# A nanobody against a bacterial cation transport regulator

## The starting design

The starting design was a 122-residue nanobody (VHH), modelled against a cation transport regulator from bacteria.

Target: MPYASISELPDAVRDHVPKHAQEIYKEAFNSAWNEYADKDARRGDESREEAAHKVAWAAVKKQYRKGADGDWHAQSPSRKVRTAGRAP

Starting nanobody: QVQLQESGGGLVQAGGSLRLSCAKSGRGFIVLTMGWFRQAPGKEREFVAAISSYRGRTNYADSVKGRFTILRDKGMNTAYLQMNSLEPEDTAVYYCAAKGLSEDSDSLEYFWGQGTQVTVSS

Residues are numbered sequentially along each chain, not by an antibody scheme. All structures and outcomes here were computed, and no experiment backs them.

The binder's CDR3 lay along a target helix running through E50, H53, K54, W57 and K61, and reached target H16, K66 and W72. In CDR1, I30 and L32 rested on target W57 and H53, respectively. CDR2 faced the target's N-terminal residues M1, P2, Y3 and P10, along with F29 and E49. Each mutant was compared with the parent sequence, meaning the best design up to that point.

## CDR3 along the target helix

K99V, in CDR3, gave what was likely a poorer binder than the parent sequence. The lysine had packed against target E50 and formed a salt bridge with it, whereas the valine mutant could not be placed reliably. A short, uncharged side chain presumably could not replace that reach and charge.

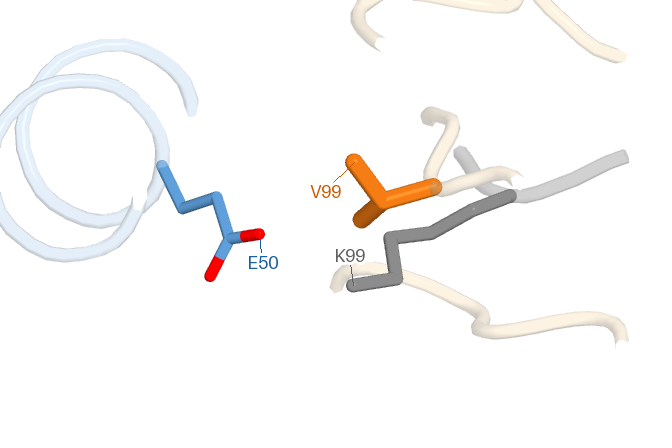
K99V beside target E50, with the old side chain in gray, the new one in orange and target residues in blue. Dashes in these pictures mark polar contacts in a single prediction; the discussion ignores those that don't recur across predictions.

According to the prediction, L101V made the binder worse at holding the target. This CDR3 leucine had lain against target H53, K54 and W57, and with valine no dependable pose emerged. Valine is nonpolar too, but may have been too small to cover the patch.

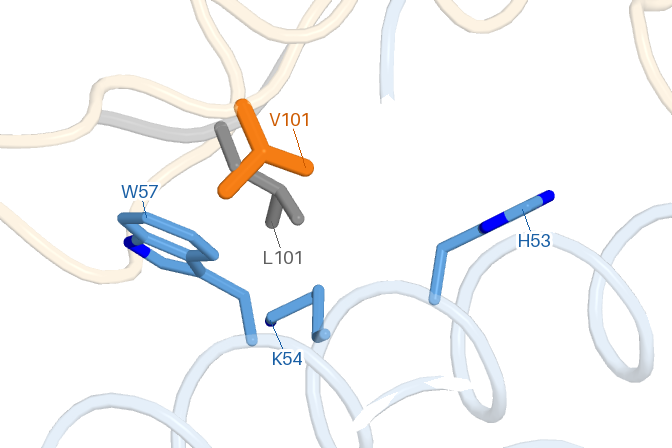
L101V with target H53, K54 and W57.

S102M, also in CDR3, left predicted engagement comparable to that of the parent sequence. Serine and methionine alike only grazed target W57, so the extra nonpolar bulk apparently found little use. Elsewhere, CDR2 gained hydrogen bonds to target H53 and E49, while the backbone of binder D104 lost its bond to target K61.

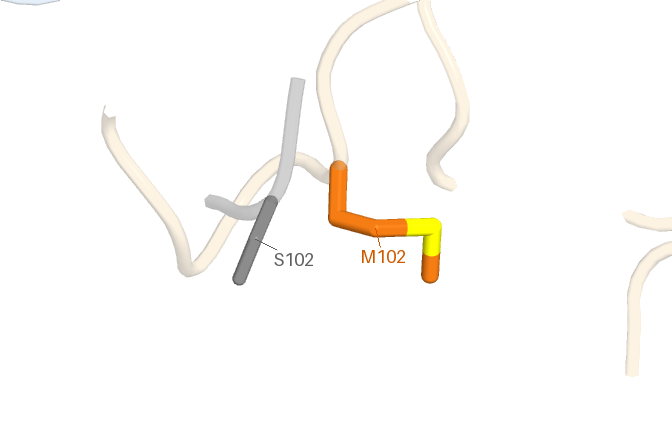
S102M, with no target residue near enough to draw.

## Contacts across the CDRs

The S53K form of the binder was predicted to grip the target less tightly. The CDR2 serine had sat against target P10, and the lysine mutant had no trustworthy pose. A long, positive side chain may have suited this site poorly, though that was only an inference.

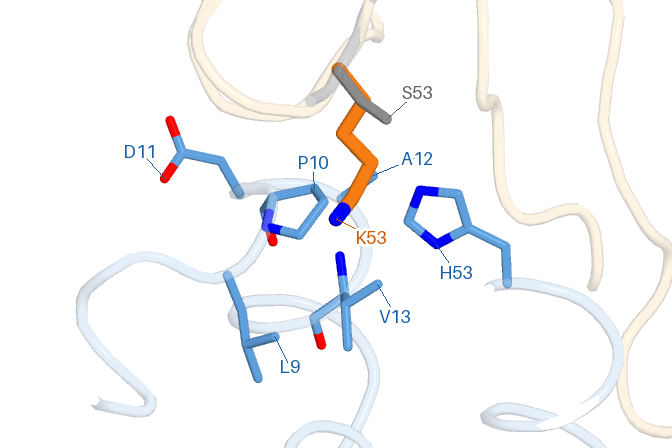
S53K laid onto the earlier design's pose, near target L9, P10, D11 and H53.

The L101I mutant's engagement likely remained steady. Isoleucine kept the packing on target H53 and K54 but not on W57, and binder E103 gained a hydrogen bond to target W72. Taken with valine, this suggested that a leucine-sized side chain mattered more than its exact branching.

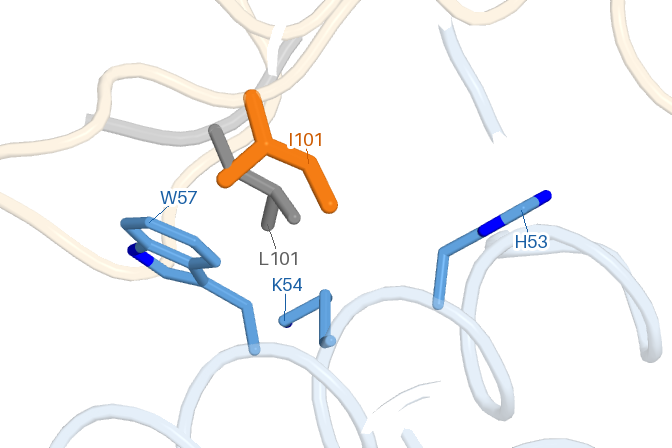
L101I with target H53, K54 and W57.

With R27T, in CDR1, the modelled complex held together much as before. Neither arginine nor threonine made a lasting target contact, which probably explained the tolerance. In CDR3, E103 gained packing on target K66, while backbone hydrogen bonds from E103 to target W57 and from D104 to target K61 disappeared.

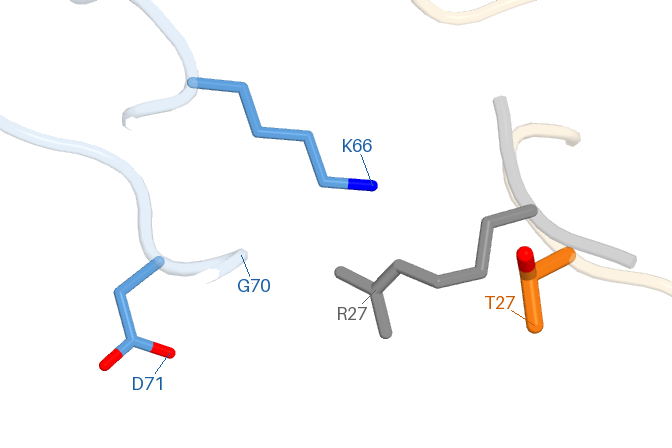
R27T near target K66, G70 and D71.

D106E, in CDR3, was likely on par with the parent sequence. Aspartate had formed a salt bridge with target K61, while the longer glutamate packed on target A58 instead. Binder Y54 gained a backbone hydrogen bond to target E49, and binder R57 met target D45. The bridge thus seemed dispensable, at least with another acid in place.

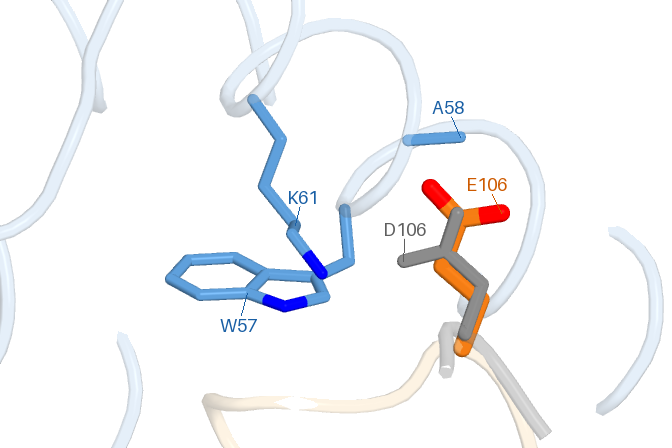
D106E with target W57, A58 and K61.

By the prediction, Y54S made the binder no better or worse at holding the target. The CDR2 tyrosine had packed on target Y3, F29 and E49, whereas serine only hydrogen-bonded to Y3. Binder R55 exchanged its bond to target M1 for a salt bridge with target E8, and CDR3 shifted its contacts as in R27T. The new polar contacts may have offset the missing ring.

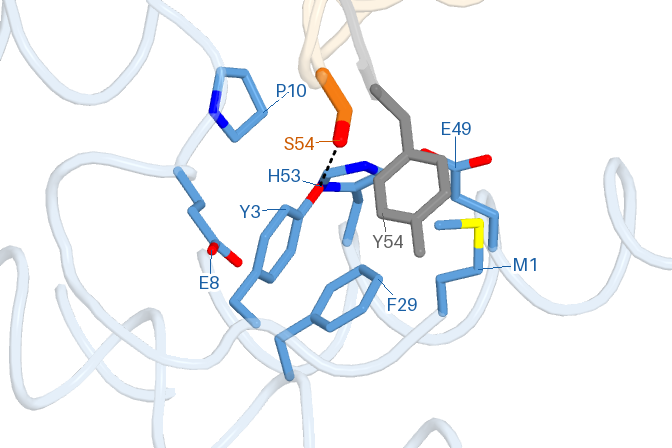
Y54S with target Y3, E8, F29 and E49.

## The middle of CDR3 and CDR2 position 54

L101E reduced predicted engagement relative to the parent sequence. Leucine's packing on target H53, K54 and W57 gave way to a model with no reliable placement. Despite the target lysines nearby, this position appeared to need nonpolar surface more than a complementary charge.

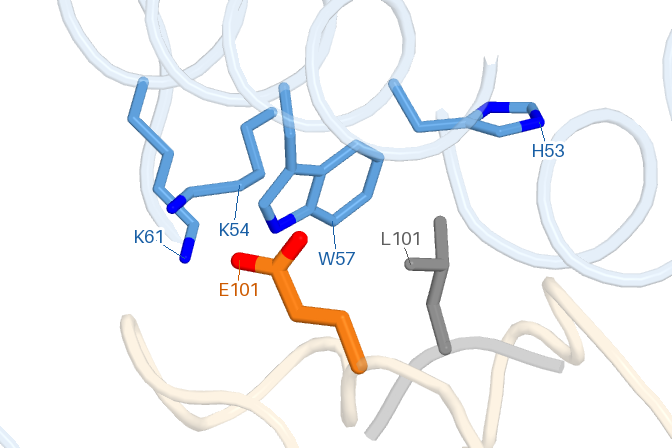
L101E with target H53, K54, W57 and K61.

The S102D form was expected to grip the target just as tightly. Like serine, aspartate merely brushed target W57. With methionine also neutral, this CDR3 side chain seemed to contribute little.

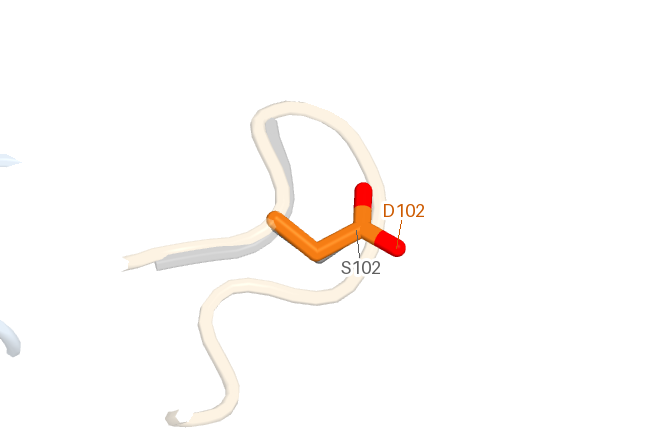
S102D, with no target residue within drawing range.

The Y54N mutant's engagement likely held level. Asparagine kept the packing on target E49 but gave up Y3 and F29, and binder D104 lost its backbone bond to target K61. The contacts did not explain why these losses cost so little.

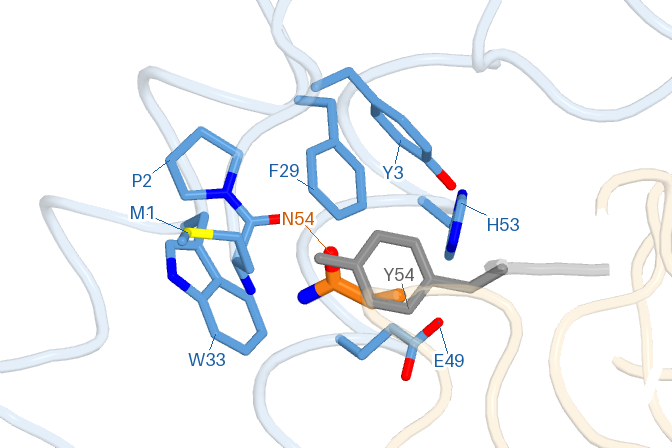
Y54N with target Y3, F29, W33 and E49.

After D104E, in CDR3, the complex was predicted to be about as stable as before. The aspartate's backbone had hydrogen-bonded to target K61, which glutamate only skimmed. That bond had also vanished in other neutral mutants, so it appeared inessential.

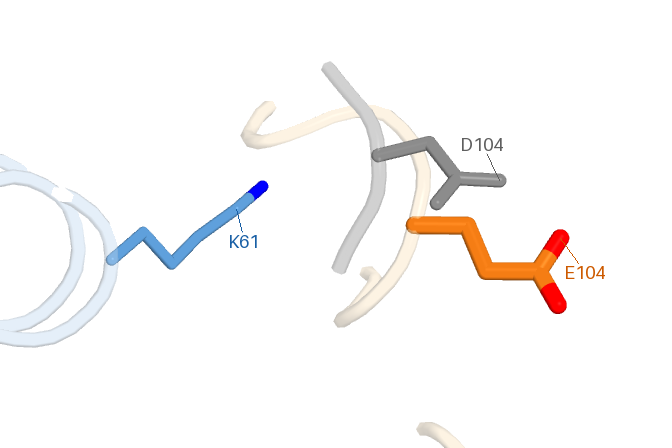
D104E beside target K61.

## CDR2 and CDR1

S53E likely bound about as well as the parent sequence. Glutamate packed on target P10, as serine had. Binder Y54 lost target F29 and binder R55 lost its bonds to the backbone of target M1 and P2, while CDR3 gained contacts with target W57 and K66. Since glutamate was tolerated, length alone seemed unlikely to explain the lysine result.

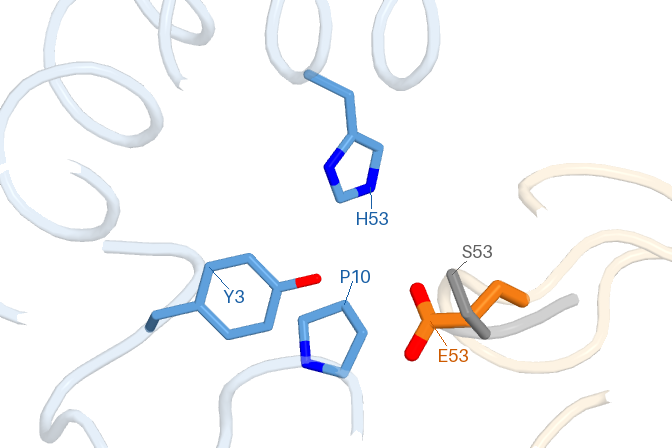
S53E with target Y3, P10 and H53.

According to the prediction, S53H made the binder far better at holding the target. Where serine had met only target P10, histidine packed on Y3, L9 and P10 and hydrogen-bonded to Y3 and the backbone of E8. Its flat, polar ring plausibly combined packing and hydrogen bonding as serine, lysine and glutamate could not. Binder R27 also engaged target H16 and G70, while binder R55 lost its bond to target P2. This mutant became the parent sequence.

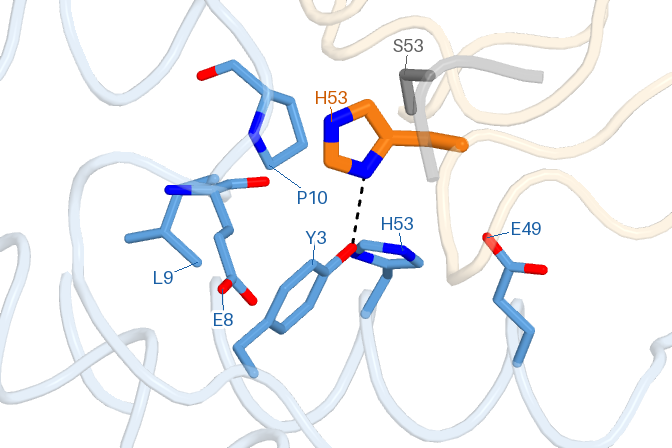
S53H with target Y3, E8, L9 and P10.

L32S, in CDR1, lowered predicted engagement relative to the new parent sequence. Leucine had packed on target E50 and H53, whereas serine hardly reached these or E49. Binder I30 also lost target A12, and binder D104 its backbone bond to target K61. The small hydroxyl side chain probably left a gap against the helix.

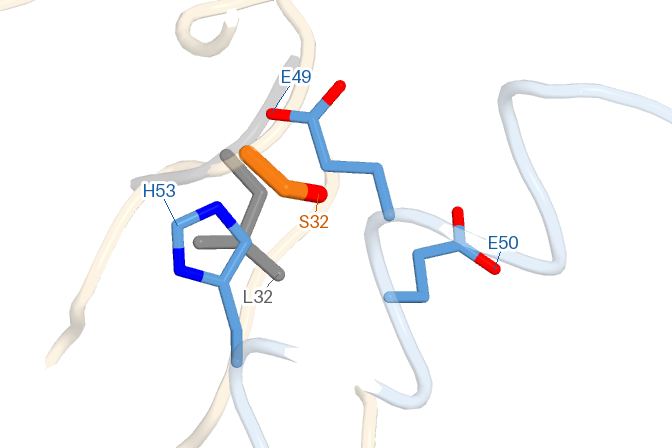
L32S with target E49, E50 and H53.

## The aromatic patches and their surroundings

The E103M form was predicted to grip the target more tightly. In CDR3, methionine kept glutamate's packing on target W57 and W72 and its backbone bonds to W57 and K61, and added packing on target A12. A flexible, nonpolar chain presumably suited the tryptophans better than a carboxylate, even though binder R27 lost contacts with target H16 and G70. E103M joined S53H in the parent sequence.

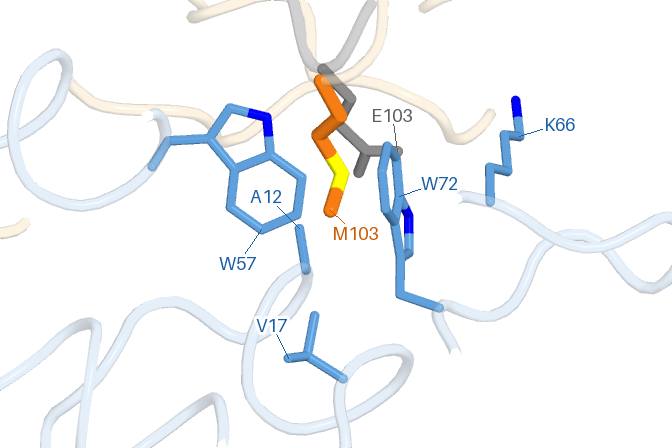
E103M with target A12, V17, W57 and W72.

The Y54F mutant's engagement likely intensified. Phenylalanine kept the packing that tyrosine now made on target P2, Y3, F29, W33 and E49. It lost the hydrogen bond to the backbone of target M1, but its own backbone bonded to E49. Binder R27 gained a salt bridge with target D71 and binder R55 packed on target W33, while binder L101 lost target W57.

A ring without a hydroxyl may have fitted this largely nonpolar pocket better, although serine and asparagine had shown that the earlier parent sequence could do without a ring. Y54F was carried forward.

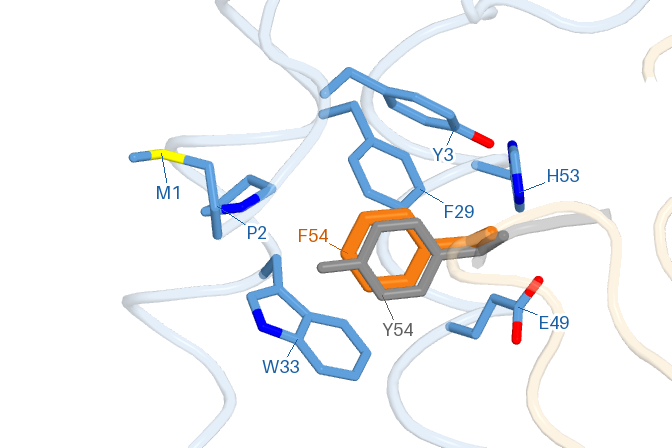
Y54F with target P2, Y3, F29, W33 and E49.

Owing to D104G, the modelled complex weakened sharply. Glycine kept the backbone bond to target K61 but lost the salt bridge that aspartate made with target K66 in this parent sequence. The pose shifted: binder R27 left target D71 and binder I30 left target V13 and Y25, while new contacts formed with target E49 and H53. Glutamate had been tolerated earlier, so lost charge, a floppier CDR3 or both may have been responsible.

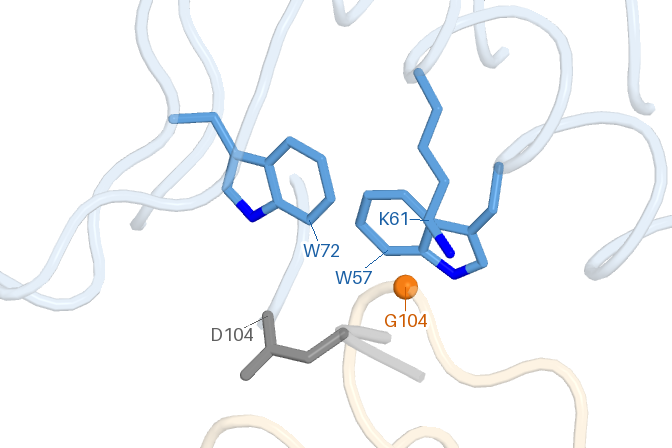
D104G near target W57, K61 and W72, with the old binder laid onto the new pose.

D106W was likely a far poorer binder than the parent sequence. In place of the salt bridge with target K61, tryptophan packed on target K54, W57 and A58 and hydrogen-bonded to the backbone of K54. Binder M103 lost its backbone bond to target K61. Glutamate had earlier dropped the same bridge without penalty, so the bulky ring or the missing negative charge was the likelier cause.

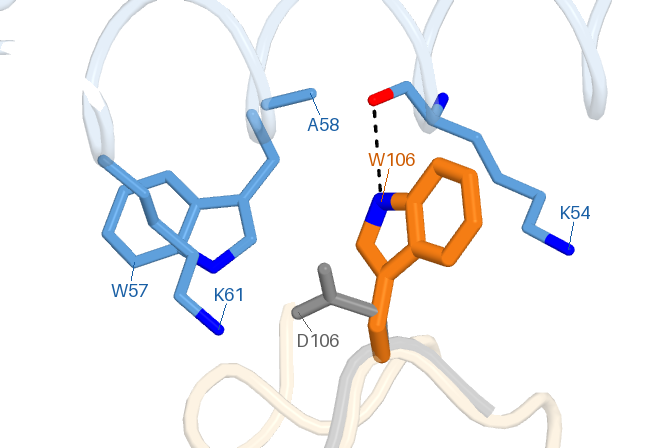
D106W with target K54, W57, A58 and K61.

## The final design

The best design carried S53H/E103M/Y54F. It was predicted to bind far better than the start, and its interface was modelled with confidence.

Final nanobody: QVQLQESGGGLVQAGGSLRLSCAKSGRGFIVLTMGWFRQAPGKEREFVAAISHFRGRTNYADSVKGRFTILRDKGMNTAYLQMNSLEPEDTAVYYCAAKGLSMDSDSLEYFWGQGTQVTVSS

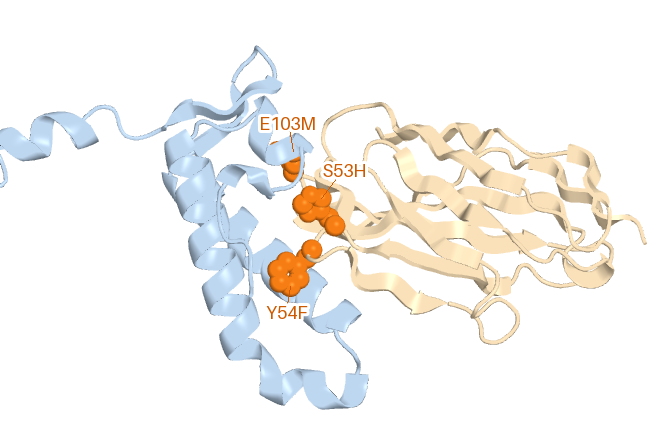
The whole final complex, with the target in pale blue, the binder in pale orange and the side chains that differ from the start as orange spheres.

## What this target wants from a binder

In CDR2, the predictions favored histidine at 53, against target Y3, E8, L9 and P10, and phenylalanine at 54, in the pocket lined by target P2, Y3, F29 and W33. In CDR3 they favored methionine at 103, against target A12, W57 and W72.

Along the target helix, they favored leucine at binder position 32, leucine or isoleucine at 101, and lysine at 99 opposite target E50. Acidic residues suited binder positions 104 and 106, near target K66 and K61. Position 102 tolerated both substitutions tried. Threonine at 27 was neutral only as tested, before the arginine had engaged target H16 and D71.

The predictions argued against shrinking binder positions 32, 99 or 101, placing an acid at 101 or lysine at 53, and above all against glycine at 104 or tryptophan at 106, where added packing came with much weaker predicted binding.